User: A helical aspartate on the target, a DUF4259 domain-containing protein from Pirellulaceae, sits among arginines, a tryptophan and a leucine from an antibody Fv. What can swaps in that antibody teach us about the site?

The target sequence is: MGAWGYEIFDNDTACDWLDSLTVCDDLSWIETTLETSINAEDHLDVDQASEALAACEAIAHLRGRPGLHEASLDQLNRWVDRHKHLNTDHLVPLATQALARITSDDCQLKQQWQQTDQFEQWVATVEDVGRRIV

The starting Fv is: VH: QVQLLESGGGLVQPGRSLRLSCAASGFTLDRRSMHWVRQPPGKGLEWVSGSWPYGSPTVYADSVKGRFTISRDSAKNSLHLQMNSLRVEDTALYYCAKRKRKLSSDGLLERFFDIWGQGTMVTVSS VL: AIRMTQSPSSLSASVGDRVTITCRASQSVYKDLNWYQQKPGKAPNLLIYAASSLQSGVPSRFSGSGSGTDFTLTISSLQPEDFATYYCQQVDRVPYTFGGGTKVEIK

In silico complex, binder last:
């Protein structure tokens, strides 16, 4: 995975996830992404966690609470504008469960960030999107 | 060393089927958006179909919807186009194309076809 | 589907001329517009992406401008190797439609 920072879309996996979102006409890509992370066996890998964080940010956008660093994401904003009429209440518990997996000791993305000087910034990013979903 | 190589073209009669293949080397297509673009002789480019990773819907141009099916073979690292009920209008050079994306500092997901194969010719004629 | 209307369909020009090709989308495609060059017997080559960003290795005489529905490709001083067909393509939403092409021929 190519990554250039600790923000949610500072990596190739999240950007590829957004690209796939742009061809979806409903919430199913978001739902599938979160369910994959919740149901991952043994470990949550780096790509699954990165995709789940992107999905959480999409939910935050749909609920009118985009992150400071994500508010300028043009294709996400356009997709959200087209789908803001959809009910997102069922996504909140899914995202909460996914974030619990992402912050768990079995998450390989967390393990990677723990090895860096930027771990606390990454944790703050994850906690921030979690606050913006509810 | 990124390459796409199409095969499976040929001369067929209207109403028949062909299956095109596109072998990818120098990258795994599993996480890539992959596309077919065709060009009738002496005419312009026409986007035909796209496949996005992770079970996203496949998408087709209206002119081929219901007749063509795009698919992937992860084991062979290849893209395929099954073409059924072929028509004279389907006569074209068929390109396989890889789509690249970049995220700009302004938050724009910049998307473009950066790698194209050489194409495989499909001729539909009586 | 978004219709892409490219003008002119062909033009004749001399080496050194400034060439302008336009592309109009039936709906806003924002900046999600690419330009390709194609020579006979070859696959298309990307020139410009995101309306105005020059692809690596493309000479600086090529430039793109526009957003929304109206886009322009400019070749500031035509060179012998620029005689080719040029296509715009929108990538805002599927199907990713191309313009009809502009053939640039030697005068």

Reply: That aspartate is D19, and the swaps probe its surroundings. All structures and binding outcomes here are computed, with nothing measured experimentally. Numbering runs sequentially along each chain. Antibody residues are marked heavy-chain or light-chain, and unmarked ones are the target's. Each variant is compared with the template, the best design so far.

User: True or false: heavy-chain L108S, in CDR-H3, weakens binding.

Reply: False; predicted binding barely shifts, so the template stays. The leucine rests against D74, whereas serine only grazes D74 and Q75. Heavy-chain R101 shifts its packing from D12 to D16, and light-chain D32 loses its hydrogen bond to Q75. The leucine's bulk seems dispensable.

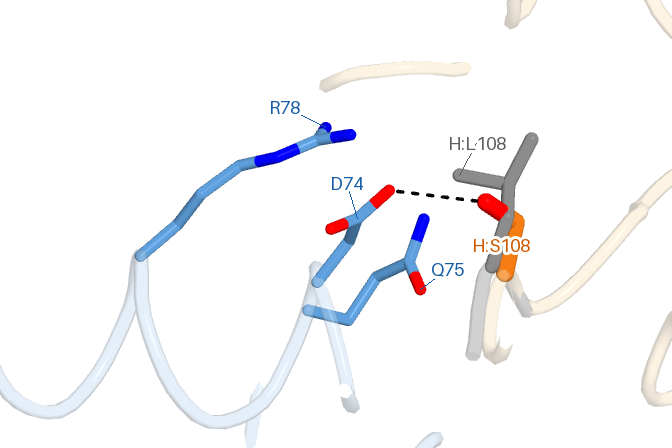
Heavy-chain L108S near D74, Q75 and R78, with the old side chain gray, the new one orange and target residues blue. Here and below, any dashes link polar atoms that lie close in one sampled model; some don't hold up in repeat predictions, and the text doesn't count them.

User: Is it correct that heavy-chain L109I, next door, outperforms the template?

Reply: Incorrect; it is predicted to underperform. Leucine fits against L18, D19 and Q75, and its backbone hydrogen-bonds to Q75. Isoleucine keeps all but D19, while heavy-chain R101 loses its packing and backbone hydrogen bond with D12, and heavy-chain L103 leaves L73. Branching nearer the backbone may unsettle the loop.

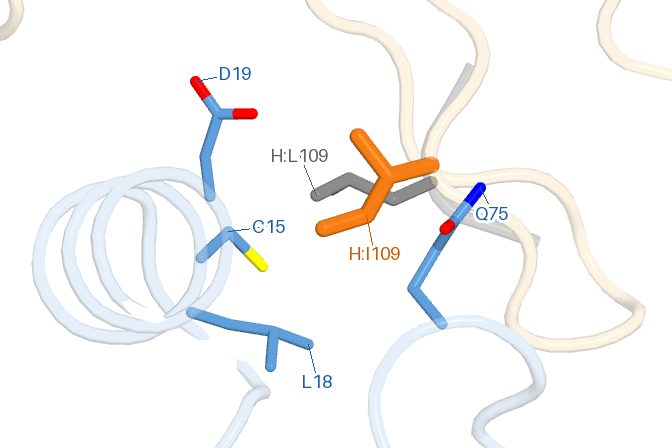
Heavy-chain L109I beside C15, L18, D19 and Q75.

User: Is the interaction likely to be reinforced by heavy-chain W52E, in CDR-H2?

Reply: No, likely badly undermined. Tryptophan covers D19, S20 and V23, but with glutamate the antibody cannot be placed reliably. Losing the broad ring and bringing negative charge near D19 could both contribute.

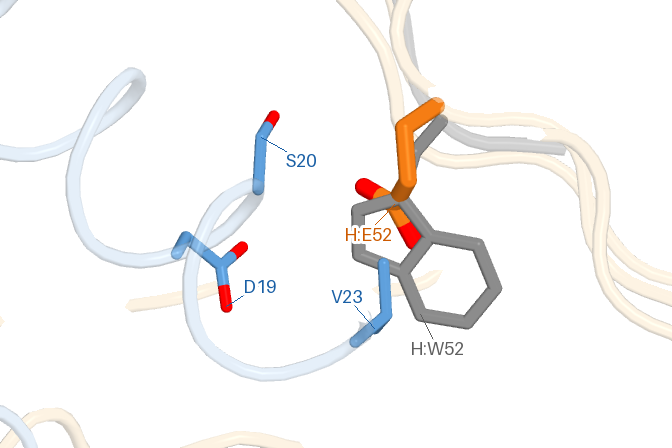
Heavy-chain W52E with D19, S20 and V23.

User: True or false: heavy-chain L109S makes a weaker binder.

Reply: True, much weaker in the prediction, with no dependable bound arrangement. A small polar serine presumably cannot fill the space leucine occupies between L18, D19 and Q75.

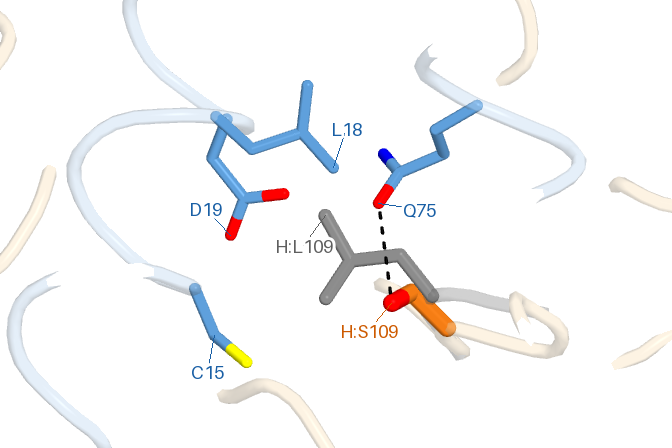
Heavy-chain L109S alongside C15, L18, D19 and Q75.

User: Would it be correct to say heavy-chain G107D, in CDR-H3, beats the template?

Reply: Incorrect; it is expected to bind less well. Glycine makes a backbone-to-backbone hydrogen bond with D74. Aspartate gives that up to touch and hydrogen-bond with S72. The loop may need glycine's flexibility, or suffer from extra negative charge near D74.

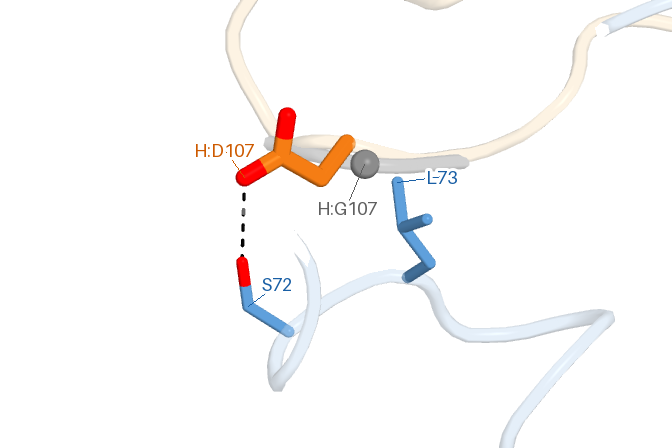
Heavy-chain G107D near S72 and L73.

User: Is heavy-chain L103W, also in CDR-H3, likely to reinforce the interaction?

Reply: No, it likely undermines it severely. Leucine nestles against C15 and L73, while the tryptophan variant finds no convincing placement. Its ring may be too large for this hydrophobic spot.

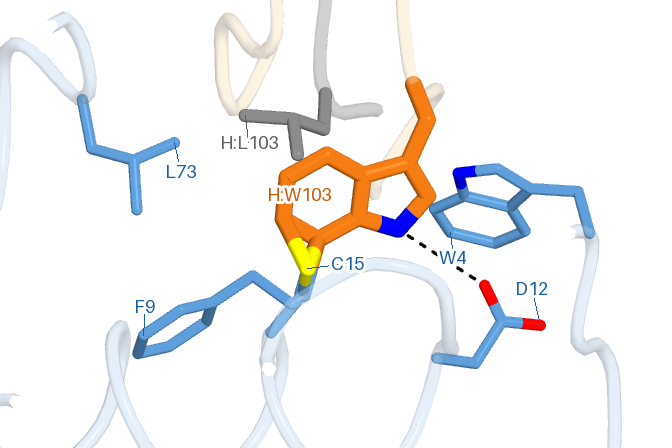
Heavy-chain L103W among W4, F9, D12, C15 and L73.

User: True or false: heavy-chain L103I weakens binding.

Reply: True; predicted binding falls sharply, and again the complex is too uncertain to read. Isoleucine matches leucine in size and greasiness, so the spot by C15 and L73 appears to select for shape too.

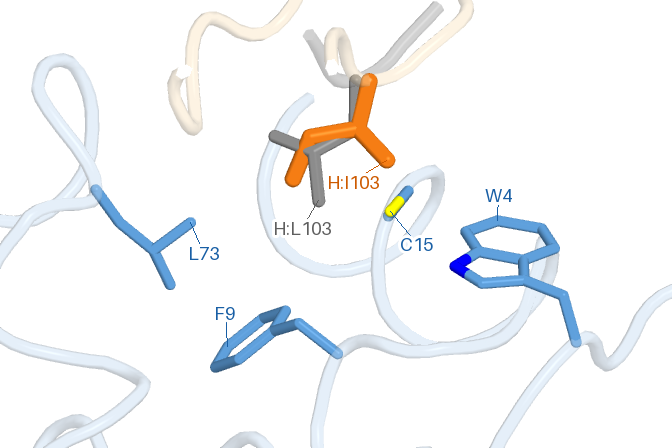
Heavy-chain L103I among W4, F9, C15 and L73.

User: Is it correct that heavy-chain L108P outperforms the template?

Reply: Incorrect; the prediction puts it behind. Proline loses leucine's contact with D74 and gains no lasting replacement. The backbone bond from heavy-chain G107 to D74 goes, as do heavy-chain R101's bond to the D12 backbone and heavy-chain L109's contact with D19. Since serine is tolerated, proline's constrained backbone is the likelier problem.

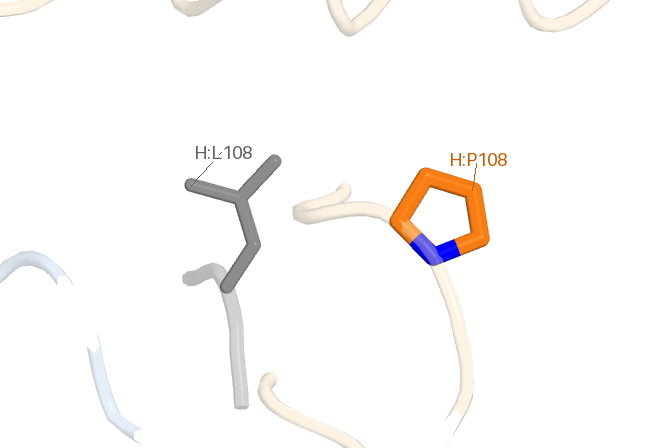
Heavy-chain L108P, with the old binder overlaid on the new pose.

User: Is the interaction likely to be reinforced by heavy-chain D106P, in the same loop?

Reply: No, likely undermined. Aspartate only brushes S72, and proline makes no persistent contact. Heavy-chain L108 also comes off D74, and light-chain D32 loses its hydrogen bond to Q75. Proline may bend this stretch unfavorably.

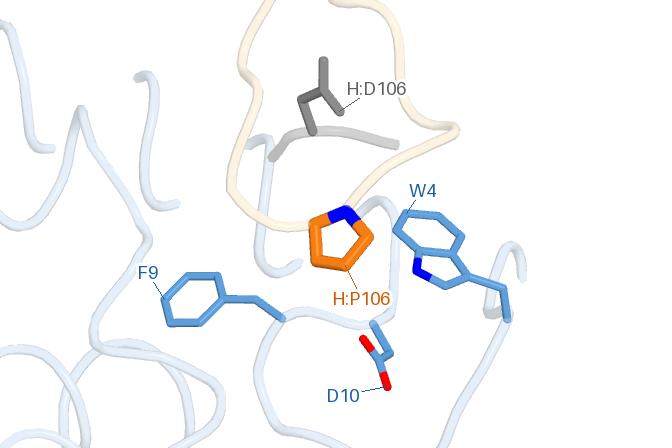
Heavy-chain D106P near W4, F9 and D10, with the old binder overlaid on the new pose.

User: True or false: heavy-chain D106G makes a weaker binder.

Reply: False; computed binding hardly moves, and the starting design remains the template. Glycine skims S72 just as aspartate does, suggesting that the acidic side chain contributes little.

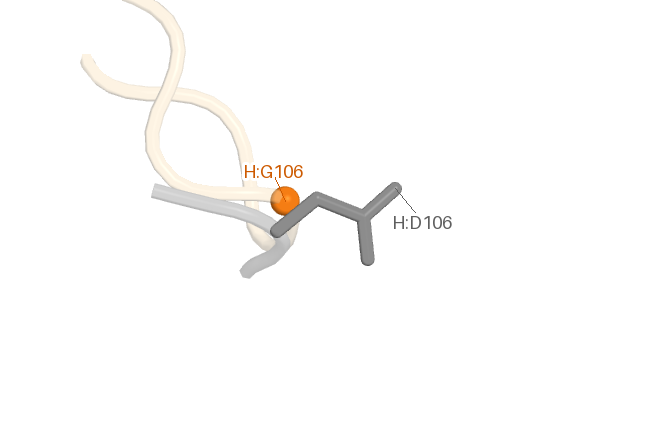
Close-up of heavy-chain D106G.

User: Is it correct that heavy-chain R99K, in CDR-H3, outperforms the template?

Reply: Correct; it is predicted to do so by a wide margin, and it becomes the template. Arginine and lysine both form a salt bridge with D19, so the contacts don't explain the gain. Perhaps the slimmer lysine fits better around an aspartate that heavy-chain R111 also engages.

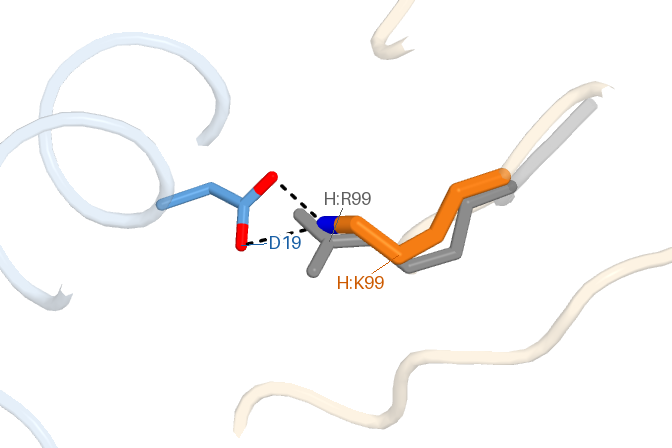
Heavy-chain R99K with D19.

User: Is light-chain Y30E, in CDR-L1, likely to reinforce the interaction?

Reply: No, likely undermine it. Tyrosine lies against R78, and glutamate does too, without forming a salt bridge. Light-chain D32 also ends up near the like-charged D74. With light-chain D32 and D92 already pairing with R78, another acid may be worth less than the aromatic ring.

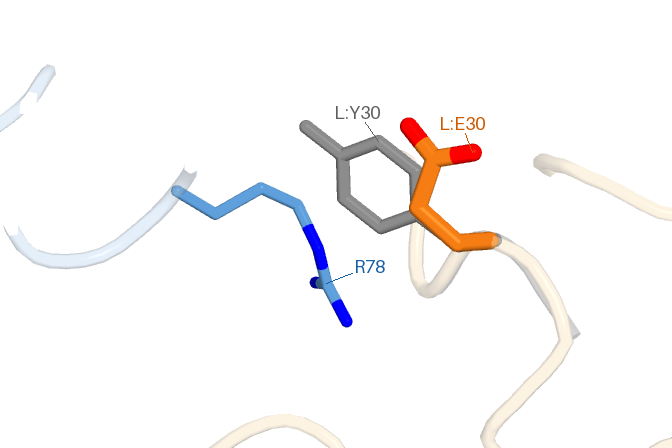
Light-chain Y30E with R78.

User: True or false: heavy-chain R32S, in CDR-H1, weakens binding.

Reply: False, predicted binding strengthens, and this swap joins heavy-chain R99K in the template. Arginine only grazes M1, and serine has no consistent target contact. No new interaction explains the gain, though shedding a long, charged side chain with little to do may help.

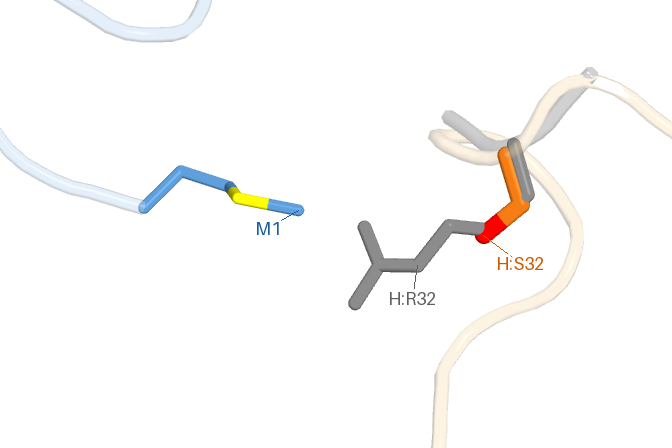
Heavy-chain R32S near M1.

User: Is it correct that heavy-chain L109F beats this template?

Reply: Incorrect; it is predicted to fall short. Phenylalanine keeps leucine's contacts and adds C15, but heavy-chain R101 loses its packing and backbone hydrogen bond with D12, as it does with isoleucine. Taken together, the swaps here suggest that leucine fills the space without disturbing its neighbours.

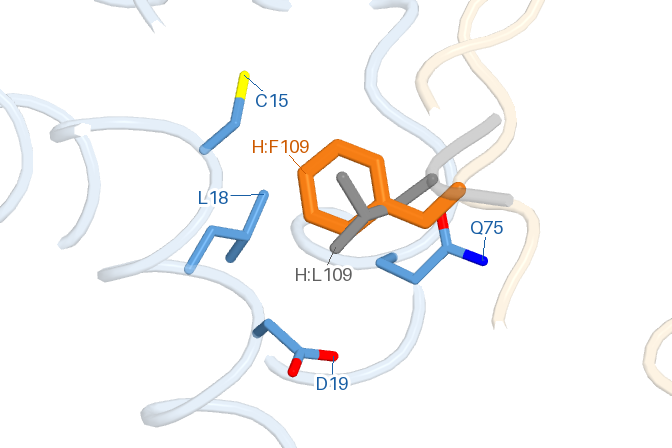
Heavy-chain L109F beside C15, L18, D19 and Q75.

User: Is the interaction likely to be reinforced by heavy-chain P53V, in CDR-H2?

Reply: Yes, likely reinforced, and the swap enters the template. Proline lightly touches S20 and W29, whereas valine sits against D16. Heavy-chain P57 moves from C24 onto S20 and W29, while heavy-chain S56 loses a hydrogen bond to S20. Removing the proline may let the loop settle more snugly.

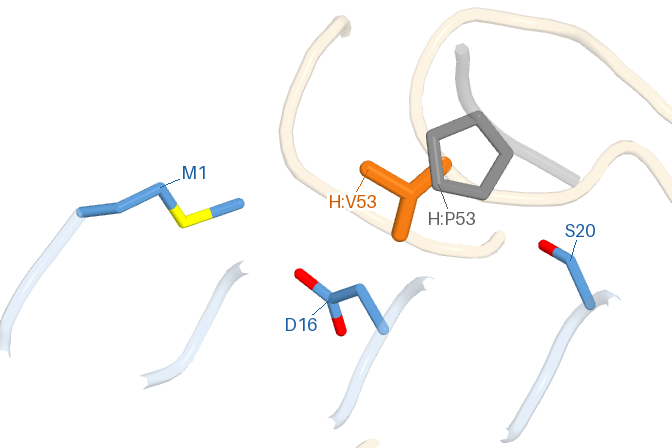
Heavy-chain P53V with M1, D16 and S20.

User: True or false: heavy-chain D106F makes a weaker binder.

Reply: False; predicted binding is about level, so the template is unchanged. Like aspartate, phenylalanine merely skims S72. The position seems to accept very different side chains, with proline the exception among those tried.

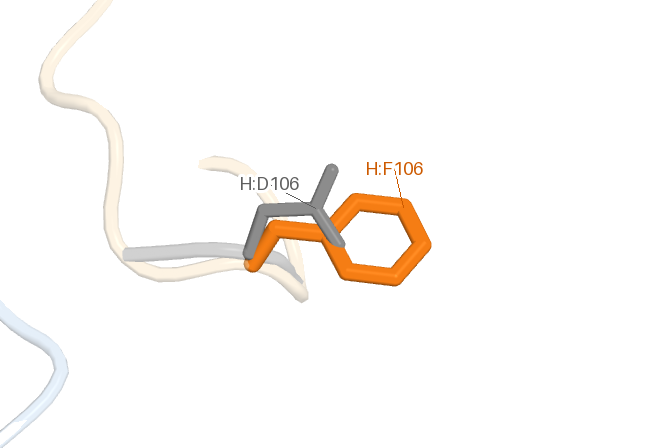
Close-up of heavy-chain D106F.

User: Which design comes out best?

Reply: The one carrying heavy-chain R32S, P53V and R99K. It is predicted to bind far better than the start, with a confidently modelled interface.

Its sequence is: VH: QVQLLESGGGLVQPGRSLRLSCAASGFTLDRSSMHWVRQPPGKGLEWVSGSWVYGSPTVYADSVKGRFTISRDSAKNSLHLQMNSLRVEDTALYYCAKKKRKLSSDGLLERFFDIWGQGTMVTVSS VL: AIRMTQSPSSLSASVGDRVTITCRASQSVYKDLNWYQQKPGKAPNLLIYAASSLQSGVPSRFSGSGSGTDFTLTISSLQPEDFATYYCQQVDRVPYTFGGGTKVEIK

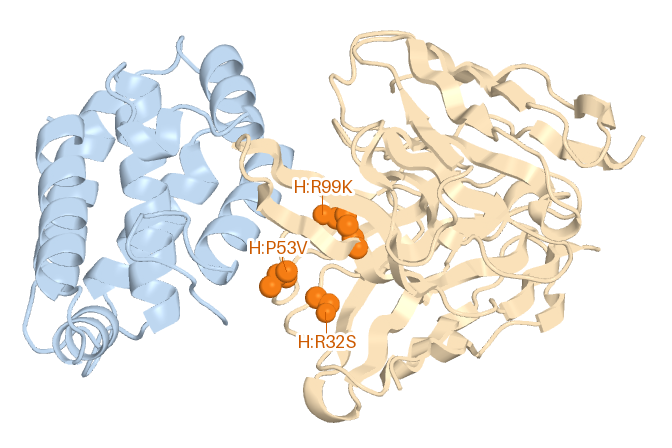
The final complex, with the target pale blue, the antibody pale orange and the side chains that differ from the start as orange spheres.

User: So what does this target want from a binder?

Reply: The predictions favor positive charge facing its acidic helix: heavy-chain K99 and R111 at D19, with lysine preferred at position 99, and heavy-chain R101 at D12 and D16. They favor precisely shaped hydrophobic side chains alongside, namely heavy-chain L103 against C15 and L73, heavy-chain L109 against L18, D19 and Q75, and heavy-chain W52 over D19, S20 and V23.

Heavy-chain G107 supplies a backbone bond to D74, valine suits heavy-chain position 53, and serine is preferred to arginine at heavy-chain position 32. Light-chain Y30 lies against R78. The salt bridges from light-chain D32 and D92 to R78, and from heavy-chain R31 to D47, persist but are untested by swaps.

Heavy-chain positions 106 and 108 have some latitude, but the predictions argue against proline at either, against reshaping the leucines at heavy-chain 103 and 109, and against acids in place of heavy-chain W52, heavy-chain G107 or light-chain Y30.